# Fitting a nanobody to a mycobacterial methyltransferase

A histidine with aspartates close on either side marks this site on an FkbM family methyltransferase from Mycobacterium tuberculosis. The binder is a nanobody, numbered sequentially along its chain rather than by an antibody scheme. Every structure and outcome here is computed, with no binding measured.

Target sequence: MQRSASTDPLWECRRCALGDVDGTISINVAGNEGASSSVLPMLKRHQDAFPPANYVGAQRVPIHRLDSVAADVLRPNDIAFLKIDVQGFEKQVIAGGDSTVHDRCVGMQLELSFQPLYEGGMLIREALDLVDSLGFTLSGLQPGFTDPRNGRMLQADGIFFRGSD

Starting nanobody: QVQLVESGGGLVRTGGSLRLSCAASGSILRRYRLKWYRQAPGLQREWIATIKKLLPNDYASSVEGRFTGSRENEETVYLYLNNLEPEDTAVYYCEVSSFRGRRIYWGQGTQVTVSS

Folding the sequences together gives this model.
């Protein structure tokens, strides 16, 4: 059914990576239609758990800090909820958006890894400590990527909101 | 009542080093963002560093590479001043701010004087 386009959410898309610097960076392109693409080397555990995610190439893309992008897209008094799904680069995205997170974000969704999947990626203990240090409390947990060979959950999505103050 | 106390200032020769501290009462540093500012005589107060818990600190270009901040614990933050120059002479202040800057607190300041 064709509903009026005026009732759909307005989306804006930007073709860039997010990180802790502005510039250009190489991103490793995954074979699963890019779904597991990352700036970081993929570890064997990930490759063994889902071989279609193996890297098939690399691509140069713009990289920006979230603070740089947010200055362009958020109006002065906008409040934000931040969803991060960047395949191991979560800490760098948060570091590049520290002002936006501190000043504008009332909530966050973050992909949490229980086991290493990308070289240098943040695991759940560090991620929980980091988000707590930014003033957020874990409010929900949704199961995610599971290793089909043994049934172990490898990732989950954490939902966080700021505490009452 | 929120209290912020800077200390560690003093007189030092060019090329010298100092360690400043910012001590805060209560749980203020757990939830609030801490920044260092300085104010040279006759000039406006200038931001020089933002001290974070588990993320890299931010520094003004004028001090990057020479100044390093660290969080000692939930009550104390340090700023290490290295390779000091006469232009670094100023009163140094710590500031803490809440989400969206709804509350902002300043310390009394500590004097740093760098002689030739």

The histidine is the target's His102. In the starting model, the binder's Arg33 and Phe99 rest against it, while the binder's Leu54 and Leu55 lie on neighboring helices. Each design makes substitutions in the current lead, initially the starting nanobody, and is compared with it.

## His102 and the neighboring helices

Changing arginine 33 to tyrosine and arginine 100 to tyrosine gives a design that comes out behind in the prediction. In the lead, the binder's Arg33 forms a salt bridge with target Asp98, and its Arg100 lies against target Ile79. Tyrosine cannot supply that bridge, a possible cause, but the model finds no reliable placement for this design.

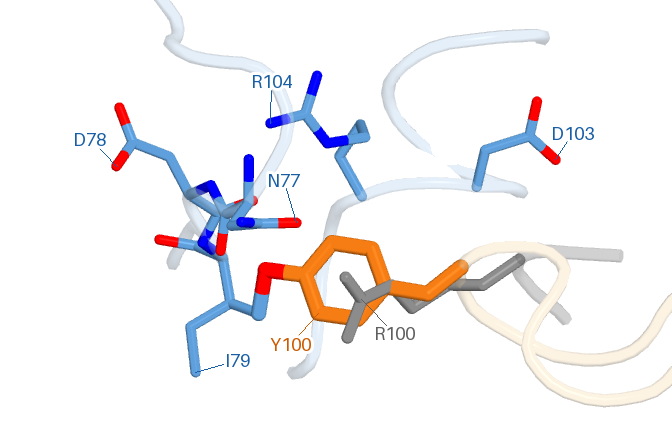
Arginine 100 to tyrosine near target Ile79, Asp103 and Arg104, with the old side chain gray, the new one orange and target residues blue. Here and below, any dashes link polar atoms that lie close in one sampled model; the discussion ignores those that don't recur across predictions.

With leucine 54 to lysine and serine 97 to asparagine, the nanobody is less likely to bind, by the model. The binder's Leu54 nestles against target Asp129, Leu130 and Ser133, while its Ser97 only grazes target His102. No trustworthy complex emerges. A charge may suit the surface of Leu130 poorly, even with an aspartate beside it.

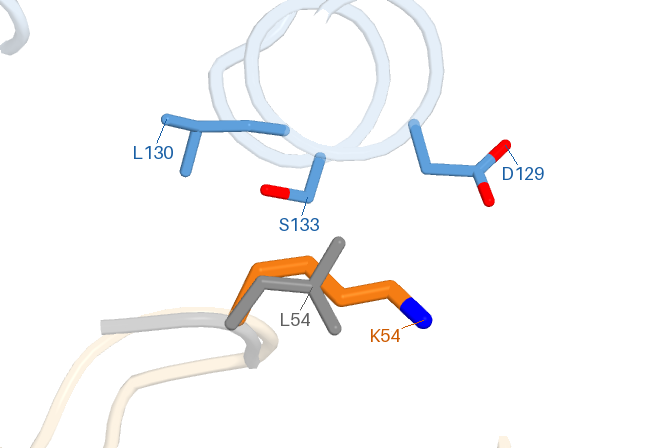
Leucine 54 to lysine beside target Asp129, Leu130 and Ser133.

Arginine 33 to tyrosine, paired with leucine 54 to arginine, is far inferior by the score. The pair removes a salt-bridging residue and puts a charge where leucine meets target Leu130. The binder's position becomes uncertain, and either substitution could be responsible.

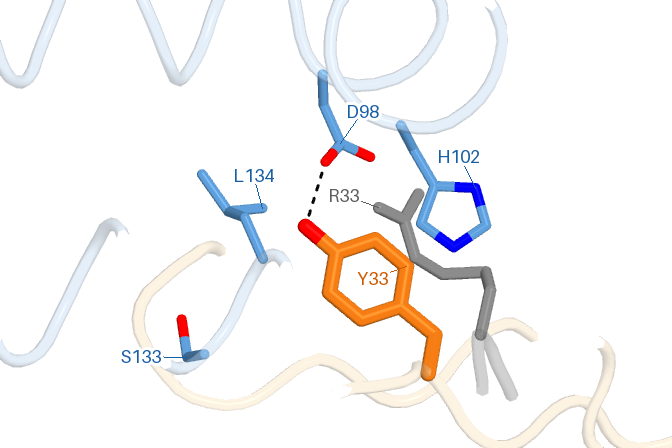
Arginine 33 to tyrosine among target Asp98, His102, Ser133 and Leu134.

Glycine 101 to arginine with isoleucine 104 to threonine comes out about level in the prediction. Neither position, both in the binder's CDR3 loop, holds a steady target contact before or after. Elsewhere, the binder's Arg31 gains a salt bridge to target Asp132, while its Phe99 slips off target His102 and Cys105. The lead stays.

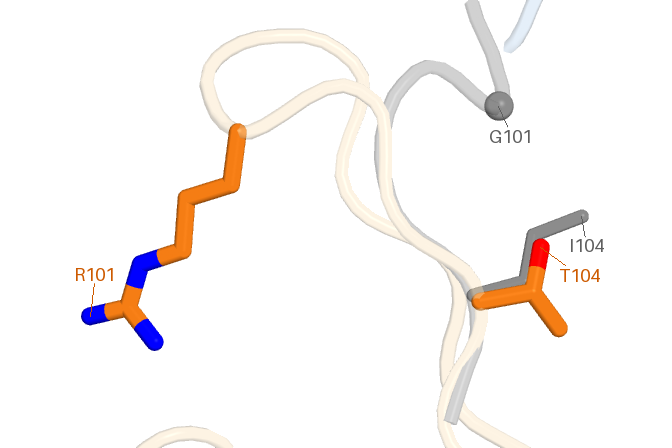
Glycine 101 to arginine and isoleucine 104 to threonine, with the old binder laid onto the new pose and no target residue close enough to draw.

## CDR2 and CDR3 across the site

The design with lysine 52 to glycine and leucine 54 to isoleucine is inferior by the score and has no dependable docking. The binder's Lys52 normally pairs with target Asp98, which glycine cannot do. Isoleucine keeps position 54 hydrophobic, but branches nearer the backbone and may fit differently.

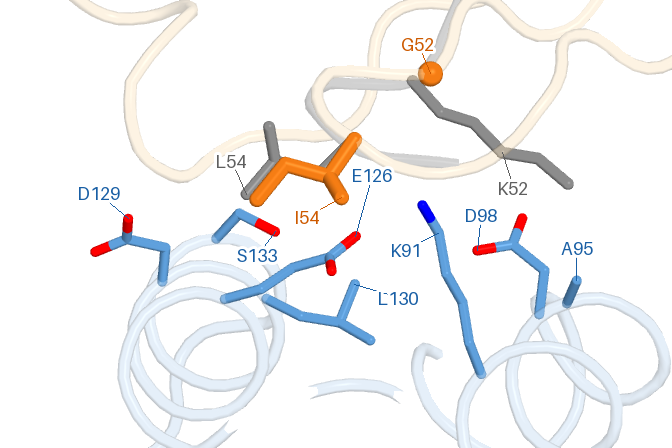
Lysine 52 to glycine and leucine 54 to isoleucine near target Asp98, Asp129 and Leu130.

Leucine 55 to lysine together with phenylalanine 99 to tyrosine falls far behind in the prediction. The binder's Leu55 sits on target Lys91, Ala95, Asp98 and Leu130, and its Phe99 covers target His102, Val106, Arg162 and their neighbors. Both substitutions add polarity to packed surfaces, and the lysine could be repelled by Lys91. Without a credible model of the complex, these remain inferences.

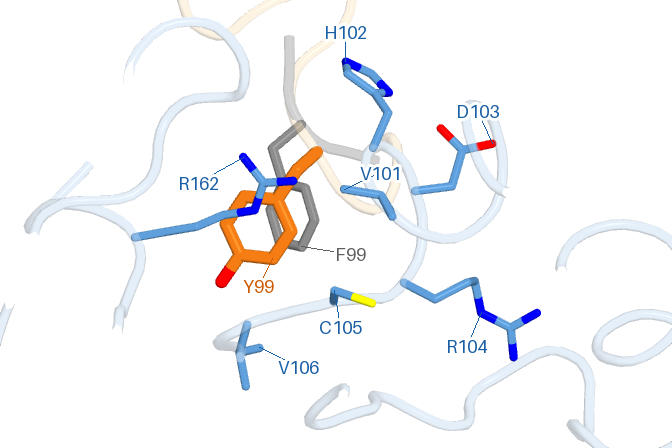
Phenylalanine 99 to tyrosine near target His102, Val106 and Arg162.

Proline 56 to serine with isoleucine 104 to threonine is about as likely to bind as the lead, by the model. The binder's Pro56 only brushes target Ala95, and neither new residue makes a steady contact. Its Arg31 again reaches target Asp132, while its Arg100 bonds to the backbone of target Asp78 but approaches the like-charged target Arg104. Neither substitution is kept.

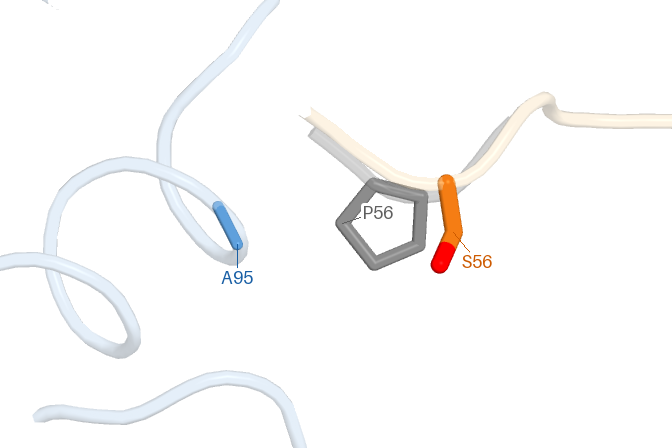
Proline 56 to serine beside target Ala95.

Leucine 54 to methionine with arginine 100 to tyrosine comes out ahead in the prediction. Methionine keeps leucine's contacts with target Asp129, Leu130 and Ser133. Tyrosine extends beyond target Ile79 to Asp103, Arg104 and Val106, and its backbone hydrogen-bonds to that of target His102. The binder's Ser97 also bonds to His102, and its Lys52 trades the salt bridge to target Asp98 for a bond to the backbone of target Ala95.

The broader packing plausibly helps, though the credit cannot be divided. It also suggests that the tyrosine at 33 was the liability in the first design. Both substitutions enter the current lead.

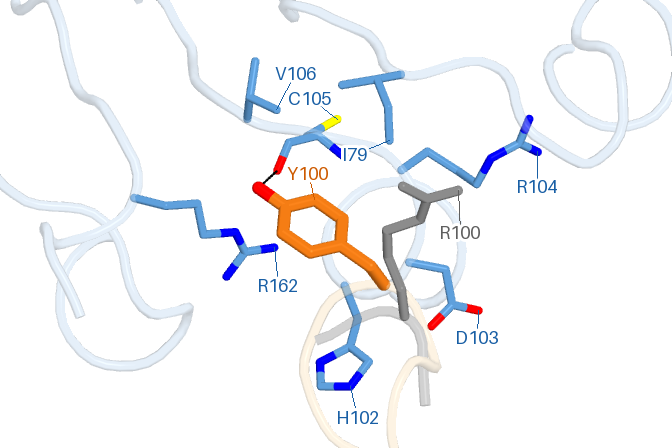
Arginine 100 to tyrosine among target Ile79, His102, Asp103, Arg104 and Val106.

## Around Asp98 and the target's C-terminal tail

Arginine 31 to histidine and arginine 33 to proline make the nanobody far less likely to bind, by the model. In the current lead, the binder's Arg31 pairs with target Asp165, and its Arg33 bridges target Asp98 and Asp103 while touching Ser99 and His102. The design has no convincing placement, probably because two positive charges leave an acidic surface. Proline may also distort the CDR1 loop.

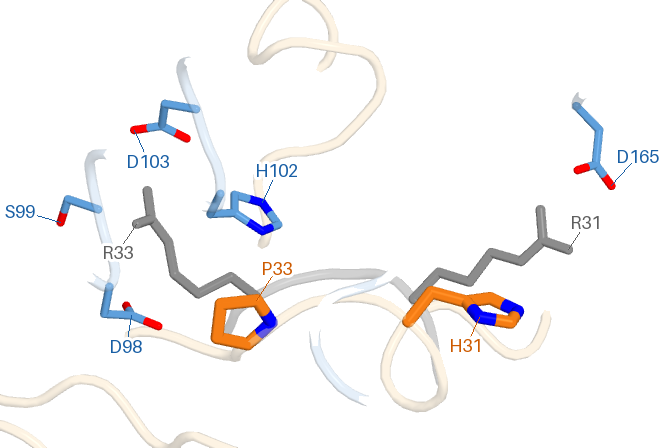
Arginine 31 to histidine and arginine 33 to proline, laid onto the earlier pose near target Asp98, His102, Asp103 and Asp165.

The combination of lysine 52 to arginine and aspartate 58 to methionine is far superior by the score. The binder's Arg52 keeps the bond to the backbone of target Ala95, packs against that residue and restores the salt bridge to target Asp98. Arginine's broad charged group is well suited to serving two partners.

The binder's Met58 gives up a salt bridge with target Arg65 and settles against Asp98. Asp58 lay close to that like charge in the starting model, so removing it may relieve repulsion. Both substitutions are carried forward, their separate shares unknown.

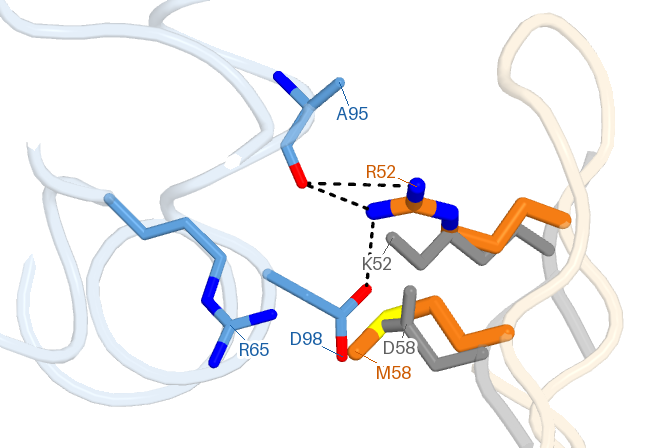
Lysine 52 to arginine and aspartate 58 to methionine with target Arg65, Ala95 and Asp98.

Tyrosine 100 to asparagine with arginine 103 to histidine comes out behind in the prediction. Asparagine keeps the backbone bond to target His102, but loses tyrosine's packing on target Val106 and Ser164 and its bonds to the backbone of Arg162 and Gly163. Binder position 103 has no steady contact either way, so the missing ring is the likelier cause.

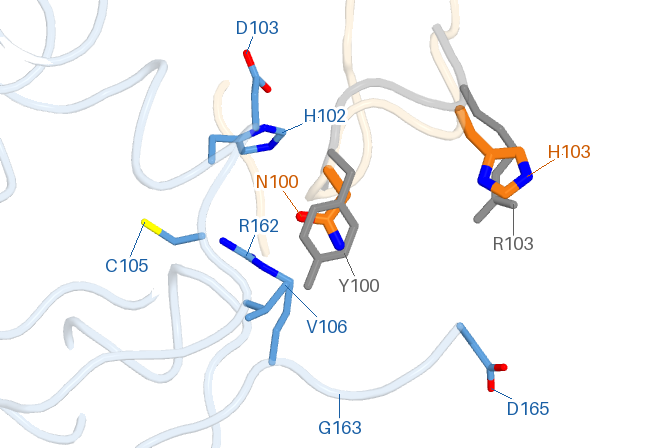
Tyrosine 100 to asparagine and arginine 103 to histidine, with target His102, Val106, Arg162 and Gly163.

After tyrosine 32 to histidine and proline 56 to serine, the nanobody is more likely to bind, by the model. The binder's His32 lightly touches target His102, Ser133 and Asp165, where tyrosine had no steady contact, and its Ser56 stays clear. Its Arg31 gains packing on target Gly135, while its Arg33 loses the bridge to target Asp103. These small shifts do not clearly explain the gain. The design becomes the current lead.

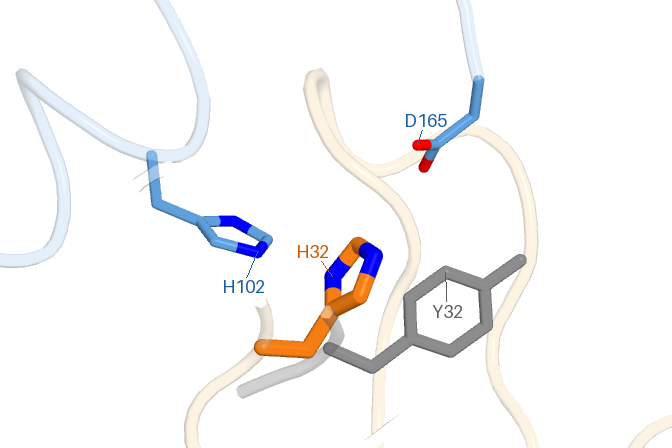
Tyrosine 32 to histidine near target His102 and Asp165.

## The surface between His102 and Asp165

Serine 98 to lysine with phenylalanine 99 to tryptophan is roughly equal by the score, and the lead stays. Lysine loses serine's hydrogen bond to target Asp165 and just reaches target His102. Tryptophan keeps phenylalanine's packing on target His102, Gly135, Arg162 and Asp165, but loses Leu134 and the backbone bond to Asp165. The binder's Tyr100 also loses bonds to the target backbone, so the contacts alone do not account for the tie.

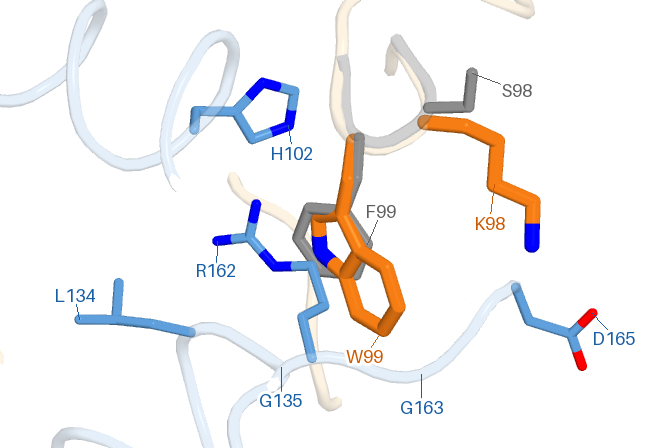
Serine 98 to lysine and phenylalanine 99 to tryptophan near target His102, Arg162 and Asp165.

Threonine 50 to tryptophan plus phenylalanine 99 to aspartate comes out far behind in the prediction, with no reliable complex. The binder's Thr50 only skims target Asp98, and a bulky ring might crowd that area. Aspartate removes the aromatic packing at binder position 99 and would bring a negative charge toward target Asp165.

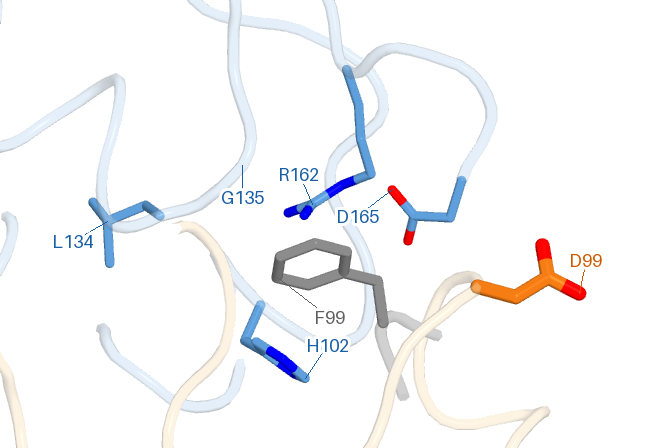
Phenylalanine 99 to aspartate among target His102, Leu134, Arg162 and Asp165.

A design carrying tyrosine 100 to proline and arginine 102 to leucine is inferior by the score. Proline, which has no backbone NH, loses the bond to target His102 and retains only a faint touch on target Arg162. Leucine loses arginine's light contact with target Ser164 and Asp165. The binder's Ser97 and Phe99 also let go of His102, suggesting that the whole loop is unseated.

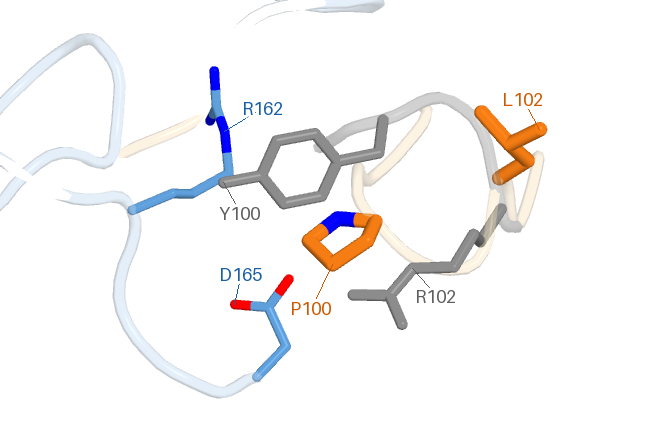
Tyrosine 100 to proline and arginine 102 to leucine near target Arg162 and Asp165, with the old binder laid onto the new pose.

Phenylalanine 99 to glutamine and tyrosine 100 to isoleucine leave the nanobody less likely to bind, by the model. Glutamine holds only target Arg162, and isoleucine shifts to target Asp103 and Arg104 without tyrosine's hydrogen bonds. The binder's Arg31 gains bonds along target Gly135 to Thr137, but these apparently cannot replace the two rings' hold around His102.

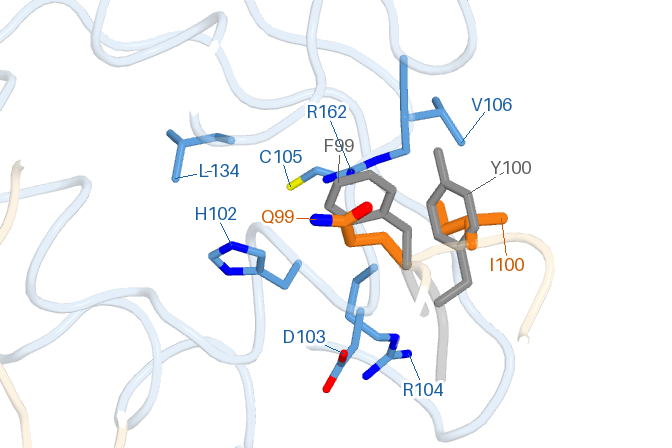
Phenylalanine 99 to glutamine and tyrosine 100 to isoleucine near target His102, Asp103, Arg104 and Arg162.

Serine 98 to isoleucine with phenylalanine 99 to tryptophan ends up behind in the prediction. The new residues only graze target Asp165 and Ser164, respectively, and the binder's Ser97 and Tyr100 lose their bonds to target His102. The same tryptophan is tolerated beside lysine, which points to isoleucine as the problem in this pairing. Its branched, nonpolar side chain may suit the acidic tail poorly.

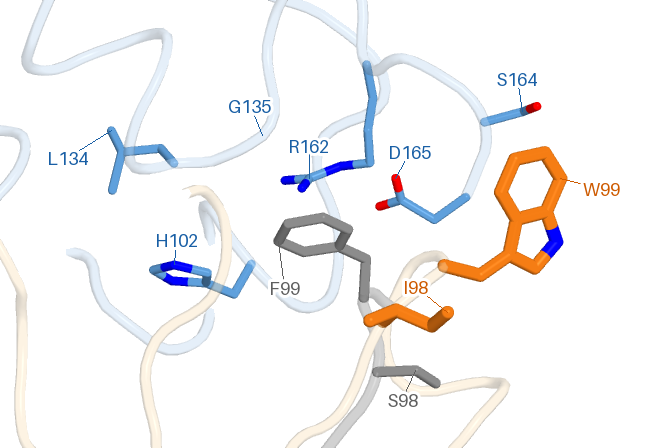
Serine 98 to isoleucine and phenylalanine 99 to tryptophan near target His102, Ser164 and Asp165.

## The helix faces at Asp132 and Lys91

Arginine 31 to glutamate with leucine 55 to arginine is far inferior by the score, and the model cannot place it securely. The binder's Arg31 forms a salt bridge with target Asp132, which glutamate would tend to repel. Its Leu55 lies on target Lys91, Ala95 and Leu130, where arginine, like lysine earlier, would put a positive charge on a largely nonpolar patch beside another positive charge.

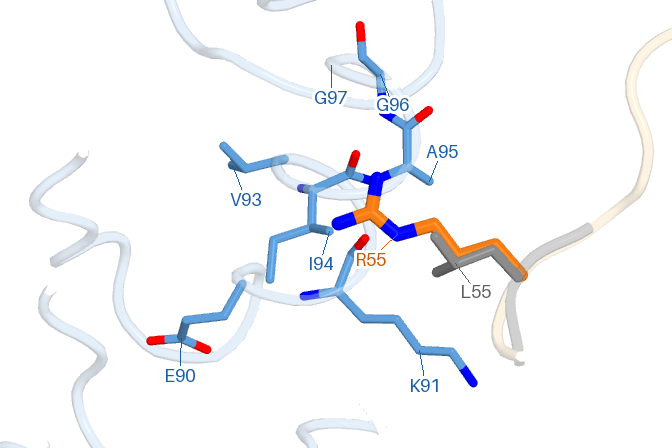
Leucine 55 to arginine, laid onto the earlier pose near target Lys91, Ile94 and Ala95.

## What the target wants from a binder

The best design overall carries His32, Arg52, Met54, Ser56, Met58 and Tyr100. It comes out far ahead of the starting nanobody in the prediction, with a confidently modelled interface.

Final nanobody: QVQLVESGGGLVRTGGSLRLSCAASGSILRRHRLKWYRQAPGLQREWIATIRKMLSNMYASSVEGRFTGSRENEETVYLYLNNLEPEDTAVYYCEVSSFYGRRIYWGQGTQVTVSS

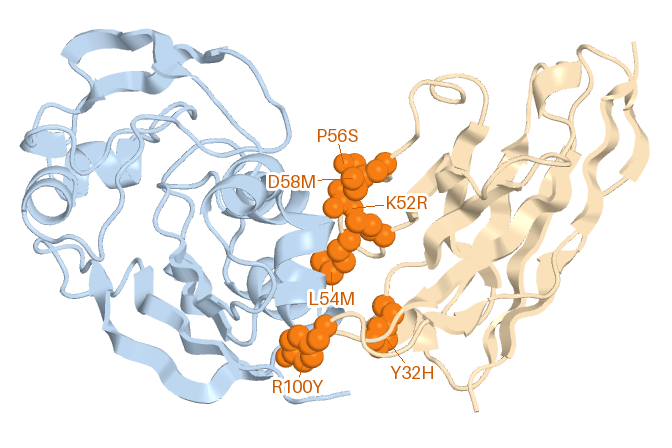
The final complex, with the target pale blue, the binder pale orange and side chains that differ from the start shown as orange spheres.

The predictions favor positive charge facing the target's aspartates: binder Arg33 and Arg52 at Asp98, and Arg31 at Asp132, with a neutral Met58 alongside Asp98. On the helical patch around target Ala95 and Leu130, they favor the hydrophobic binder residues Met54 and Leu55.

Between target His102 and the tail, they favor aromatic rings at binder positions 99 and 100. Phenylalanine supplies broad packing, and tyrosine adds hydrogen bonds to target Arg162 and Gly163. Binder serines 97 and 98 support them through bonds to target His102 and Asp165. Binder positions 56, 101 and 104 appear tolerant of the substitutions tried.

Because substitutions come in pairs, the cautions are inferences. The predictions argue against removing the binder's positive charges at 31, 33 or 52, adding them at 54 or 55, placing isoleucine at 98 beside tryptophan, or giving up the rings at 99 and 100.